Q: The target is the bacterial protein GlcG: MKRLLTAGLLAILSTTFSMAQITNKEILSDEVCDRLCAAAREKSKELGIDISFAVADRHGLPRVYRRYGDALVLSITLVPGKAYTAAVTQCKTKEVAAAAAEGAPLMGIQTNDPRITLVAGGYPLFADGKIVGAIGVGGGTEAQDCEIAEYVVKIFEELMK

The starting minibinder is: SDVFKALLDELADQLAPFFASKGEQKAFRKFLAEDLEMLAEEPPGSPEQAEAVMLMMIRIVVFLRRHDVTSPEAKAIVFEFKEKLDRARQ

In silico complex, binder last:
Amino acid sequence: MKRLLTAGLLAILSTTFSMAQITNKEILSDEVCDRLCAAAREKSKELGIDISFAVADRHGLPRVYRRYGDALVLSITLVPGKAYTAAVTQCKTKEVAAAAAEGAPLMGIQTNDPRITLVAGGYPLFADGKIVGAIGVGGGTEAQDCEIAEYVVKIFEELMK
Amino acid sequence: SDVFKALLDELADQLAPFFASKGEQKAFRKFLAEDLEMLAEEPPGSPEQAEAVMLMMIRIVVFLRRHDVTSPEAKAIVFEFKEKLDRARQ
């Protein structure tokens, strides 16, 4: 008798590995990214401001960048950096900025990786306690950027139910 | 690997009195174990490991701030840990 159980186990392990990879891409799918953009636009319109918005994957690679209306020019460069920073640190950029302001042990962080952006408005996205990506919001005041980002995170969390 | 684990265990031991509860101490040790696993994915001595160490330091400092582990004594312990960590990488 040959090991059908062994072949079945290998197929199950193979499928599990493939599903883990597909699940990460499916979690931050193009449709989910579009929903996050819509949430950001909805909230920014409610606040009466134009924003730039970005989504990055768990590696900080860009998924979406949208500049709405006449969002401030500075947000063009900062917003992708906010999303990148939140993804790779798995922290809000406001928290990273506060930690970095103490100097050592974080001295030189931006020199090591110039994409690190120490400006509030970057928020990580988690599913089942694991990093799946991040967002960045810019164009308003710090409070407005964070309010929009928090709303978008709430929408993301609702989508992950 | 063994050196990083020993340094992280020492950090957790030294900071334990600064947490408000044993539950927070356990959370910190679990958090450090997860960070150690991420470091282990990178080749020793590689630029990728150096970046992973830098990102881990950010996560540690943010974790401590979230739990109000920010007294001068706690900060000195974190500073010394960073110094030991940098020496261990060289």

All structures and binding effects here come from computation, not measurement.

The first mutant combines L55->W, V62->I and R65->Y in binder helix 3. L55 rests on target V88, V62 on target C91 and E95, and R65 on target A98 and A99, with a salt bridge to E102. Is there any binding benefit?

A: None. The set is a large predicted liability, and the starting sequence remains the working design. The mutant has no reliable placement on the target, so contacts cannot show which mutation is responsible.

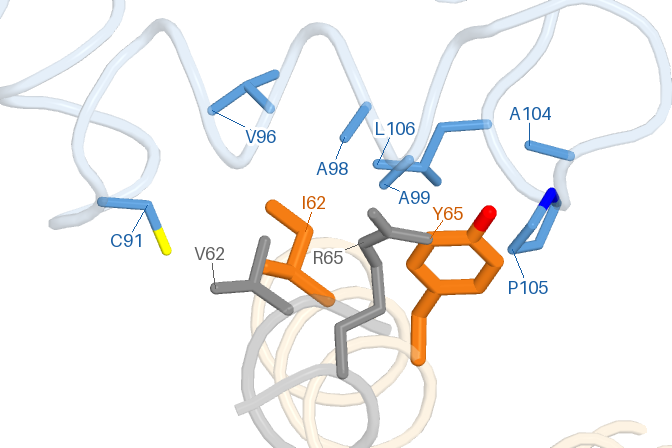
Binder V62->I and R65->Y near target C91, A98 and A99, with old side chains gray, new ones orange and target residues blue. Only one of the repeated predictions is pictured each time, with dashes for its possible hydrogen bonds; the discussion ignores those that don't recur across predictions.

Q: Can I order R65->F alone, replacing the arginine that pairs with target E102, without worrying about losing binding?

A: No, binding is predicted to drop. Phenylalanine keeps target A98 and A99 and reaches P105, but it cannot form the salt bridge. The extra nonpolar contact probably fails to repay that loss.

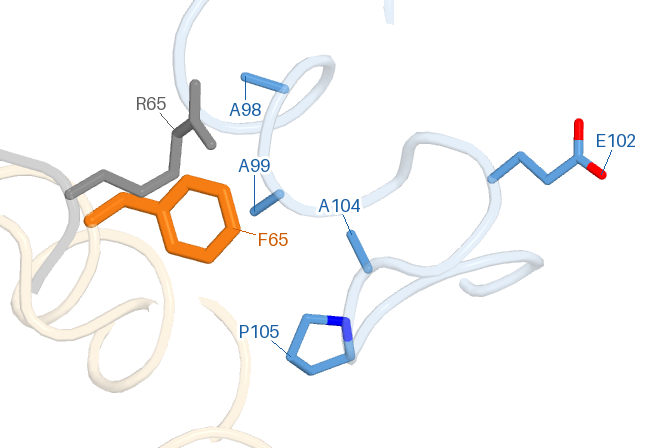
Binder R65->F with target A98, A99, E102 and P105.

Q: Take M38->I in helix 2, L55->K in helix 3 and F79->W in helix 4. M38 only grazes target Q90, L55 meets target V88, and F79 meets target A104. What is the predicted binding consequence?

A: Decline. I38 still only grazes target Q90. K55 keeps target V88 and adds a hydrogen bond to Y84 and a salt bridge with D113, while W79 adds target P105. These gains don't explain the decline, and no single mutation can be blamed.

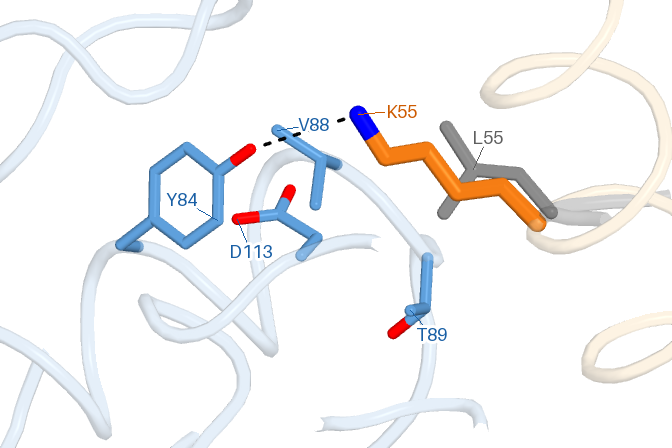
Binder L55->K with target Y84, V88 and D113.

Q: If the binder carried R65->M, changing the residue that lies against target A98, A99 and E102, would binding get stronger?

A: No, it is expected to weaken instead. Methionine still covers both target alanines, much as arginine's hydrocarbon stem can, but it offers E102 no positive charge. The missing salt bridge is again the likely cost.

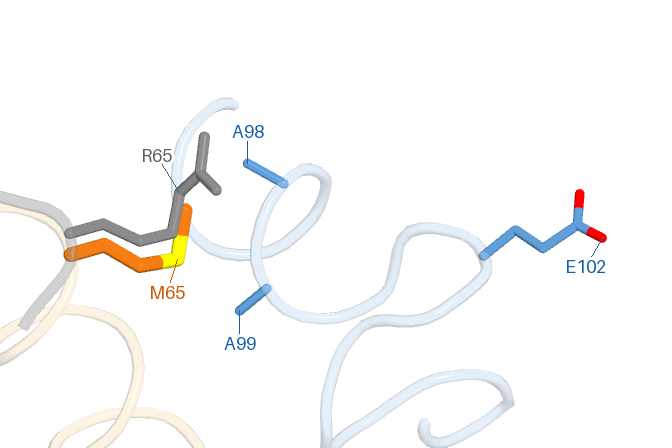
Binder R65->M with target A98, A99 and E102.

Q: Binder I58, in helix 3, nestles among target T89, V96, L106 and I109. Is there any benefit from I58->R?

A: None. It is a severe liability in the predictions, which yield no dependable bound structure. A long, charged side chain probably fits poorly in this largely nonpolar patch.

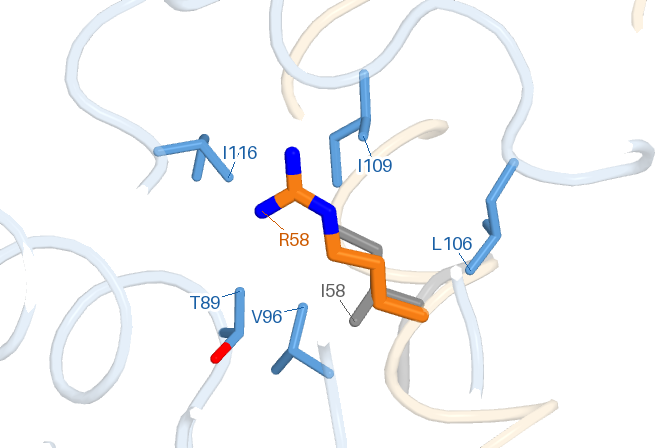
Binder I58->R, laid onto the working design's pose, with target T89, V96, L106 and I109.

Q: Its neighbour R59 lies against target T89 and Q90. Can I order R59->F without risking binding?

A: No, predicted binding falls sharply, and the mutant's position on the target is uncertain. A rigid aromatic ring may suit those polar target residues less well than a flexible arginine does.

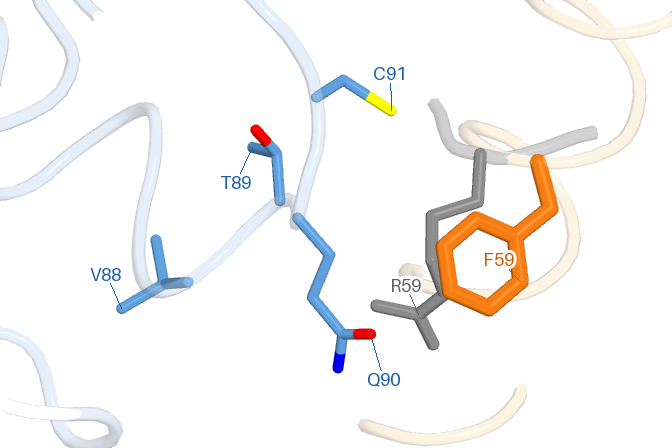
Binder R59->F with target V88, T89, Q90 and C91.

Q: Consider M57->Y, V61->Y and R65->L, all in helix 3. M57 skims target P105 and L106, V61 touches target A99 and L106, and R65 spans target A98, A99 and E102. What verdict describes the predicted effect?

A: Decline, and a large one. Y57 meets target L106, Y61 meets target A99, E102 and L106, and L65 keeps the alanines without the salt bridge. Binder F79 also loses target A104. Lost charge and added bulk may both matter, but their effects are not separated here.

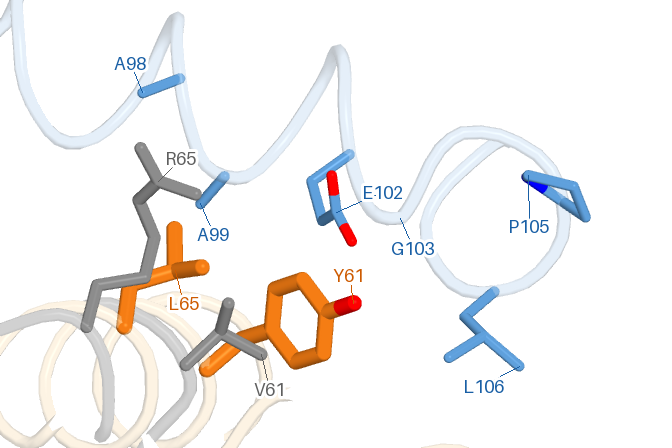
Binder V61->Y and R65->L with target A98, A99, E102 and L106.

Q: Would binding get stronger with R65->H in place of the arginine beside target A98, A99 and E102?

A: No, it is predicted to weaken greatly, with no trustworthy arrangement of the complex. Histidine is shorter and mostly neutral, so it probably cannot replace the charge pair with target E102, a shortcoming shared by the other replacements for R65.

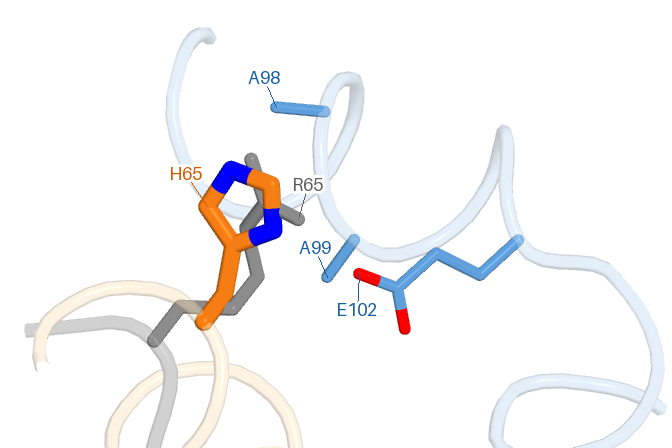
Binder R65->H with target A98, A99 and E102.

Q: Binder V61 sits against target A99 and L106. Does V61->I bring any binding benefit?

A: Yes, a predicted benefit, and it enters the working design. Isoleucine keeps both contacts and adds target P105. One extra carbon seems to extend the nonpolar fit against this target loop without crowding it.

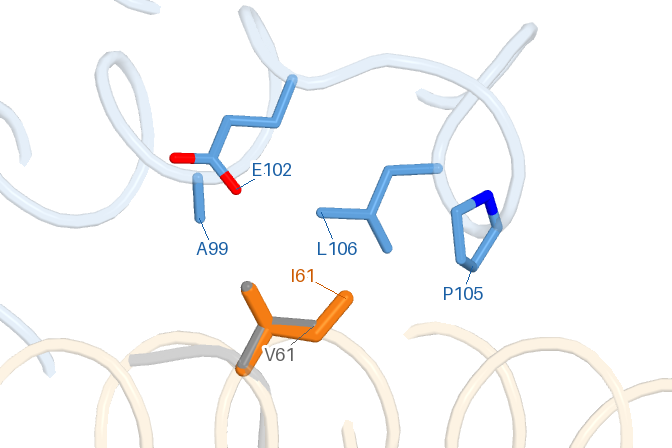
Binder V61->I with target A99, P105 and L106.

Q: Binder M54, in helix 3, touches target I109 and N112. Can I order M54->W without fear of losing binding?

A: Yes, binding is expected to improve, so W54 joins I61 in the working design. The tryptophan contacts target I109, Q110, T111 and I116, and the binder shifts. Its E51 gains a hydrogen bond to target T111, while its I58 trades target T89 and L106 for A99 and A100. The broad ring probably covers more surface, though the shift may also contribute.

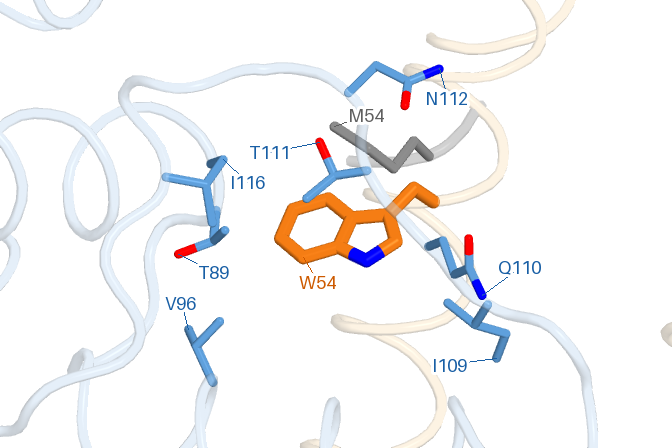
Binder M54->W with target I109, Q110, T111, N112 and I116.

Q: Now take L55->M, I58->V and F79->Q. In the working design, L55 touches target V88 and T89, I58 touches target V96, A99 and A100, and F79 touches target L106 and M107. What is the computed consequence?

A: Improvement. All three are carried forward. M55 keeps target V88 and T89 and adds I109 and I116, V58 sits on target T89, V96 and L106, and Q79 only brushes target A104 and P105. The binder shifts again, and its E51 now hydrogen bonds to target Y84 and N112 instead of T111. Flexible methionine and smaller valine may let helix 3 settle more snugly, but the credit belongs to the set.

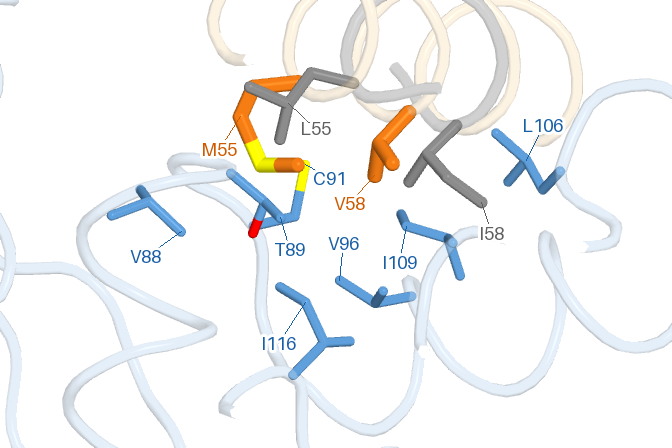
Binder I58->V and L55->M with target V88, T89, V96, L106, I109 and I116.

Q: Binder L8, in helix 1, has no consistent contact with the target. If the binder carried L8->F, would binding strengthen?

A: No, predicted binding stays about the same, and L8 is kept. Phenylalanine makes no lasting contact either, presumably because the position lies away from the interface.

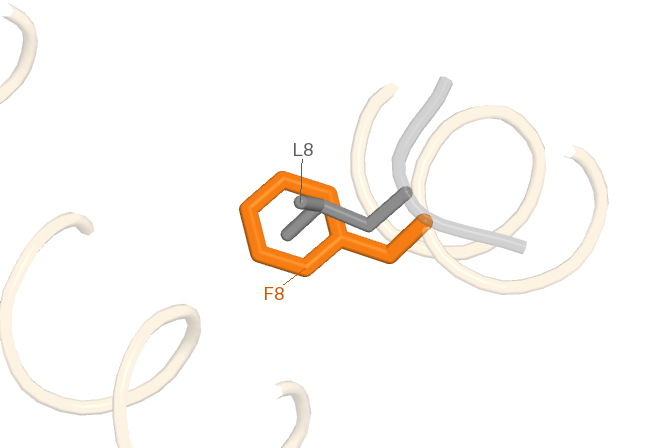
Binder L8->F, with no target residue near enough to draw.

Q: Binder Q79, in helix 4, hardly reaches target A104 and P105. Is there any benefit from Q79->R?

A: No benefit and no harm are predicted, so Q79 stays. Arginine does rest against target A104, but this contact at the edge of the site seems to add little.

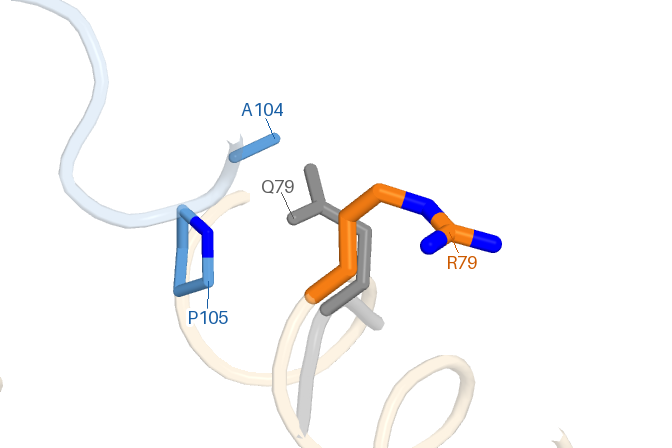
Binder Q79->R with target A104 and P105.

Q: Binder K75, also in helix 4, forms a salt bridge with target E102. Can I order K75->L without worrying about binding?

A: No, a steep drop is predicted. Leucine touches target P105, but the salt bridge is gone, and binder E51 loses its hydrogen bonds to target Y84 and N112 and its contact with D113. The lysine may help hold this design in an orientation that supports those distant contacts.

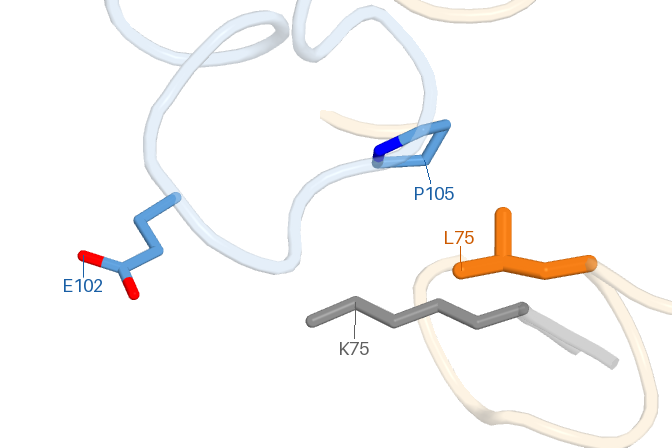
Binder K75->L with target E102 and P105.

Q: Suppose K75->L comes with M38->W and I61->V. K75 pairs with target E102, M38 grazes target Q90, and I61 touches target A99, P105 and L106. What change in binding is predicted?

A: None. Binding comes out about level, and the working design is unchanged. W38 lies against target Q90 and I131, V61 keeps the isoleucine's partners, and L75 touches target E102 without a charge pair. Binder V78 gains target P105, while binder R65 loses its packing against target E102. Since K75->L alone is so costly, the other two mutations apparently compensate, perhaps through the tryptophan's new contacts, though that is not isolated.

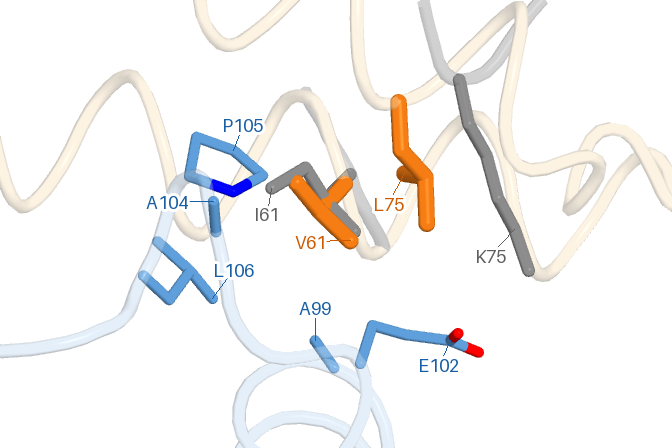
Binder I61->V and K75->L with target A99, E102, P105 and L106.

Q: Which design is best overall?

A: The working design carrying M54->W, L55->M, I58->V, V61->I and F79->Q. It is predicted to bind far better than the start, with a confidently modelled interface.

Its sequence is: SDVFKALLDELADQLAPFFASKGEQKAFRKFLAEDLEMLAEEPPGSPEQAEAVWMMMVRIIVFLRRHDVTSPEAKAIVQEFKEKLDRARQ

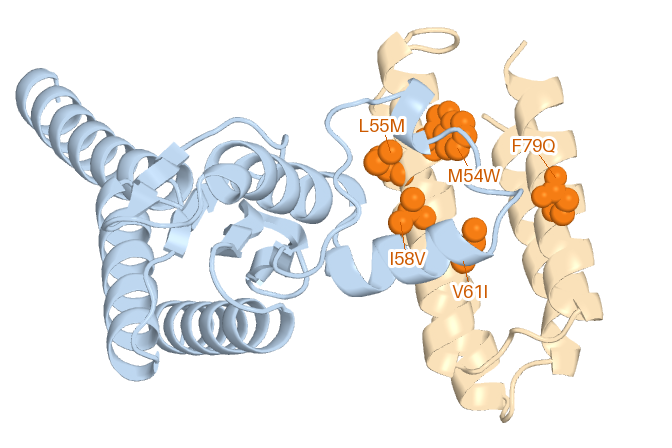
The whole final complex, with the target pale blue, the binder pale orange and side chains that differ from the start as orange spheres.

Q: What does this target want from a binder?

A: The predictions favor a nonpolar face on binder helix 3, with each side chain sized to its site. That means a large aromatic at 54 against target L106, G108, I109 and N112, and isoleucine at 61 against target A99, P105 and L106. Flexible M55 near target V88 and I116 and compact V58 near target V96 are favored as part of a set with Q79, while binder V62 covers target C91 and E95.

Polar contacts surround that face. Binder E51 hydrogen bonds to target Y84 and N112, despite the like charge of nearby D113, and binder R59 hydrogen bonds to the backbone of target V88. Positive side chains meet the target's glutamates, with binder R65 and K75 pairing with E102 and binder R66 with E95.

The predictions argue against arginine in the nonpolar site at binder position 58, phenylalanine at 59, a neutral residue at 65, and removing the charge at 75 without compensation. Positions 8 and 79 appear more forgiving.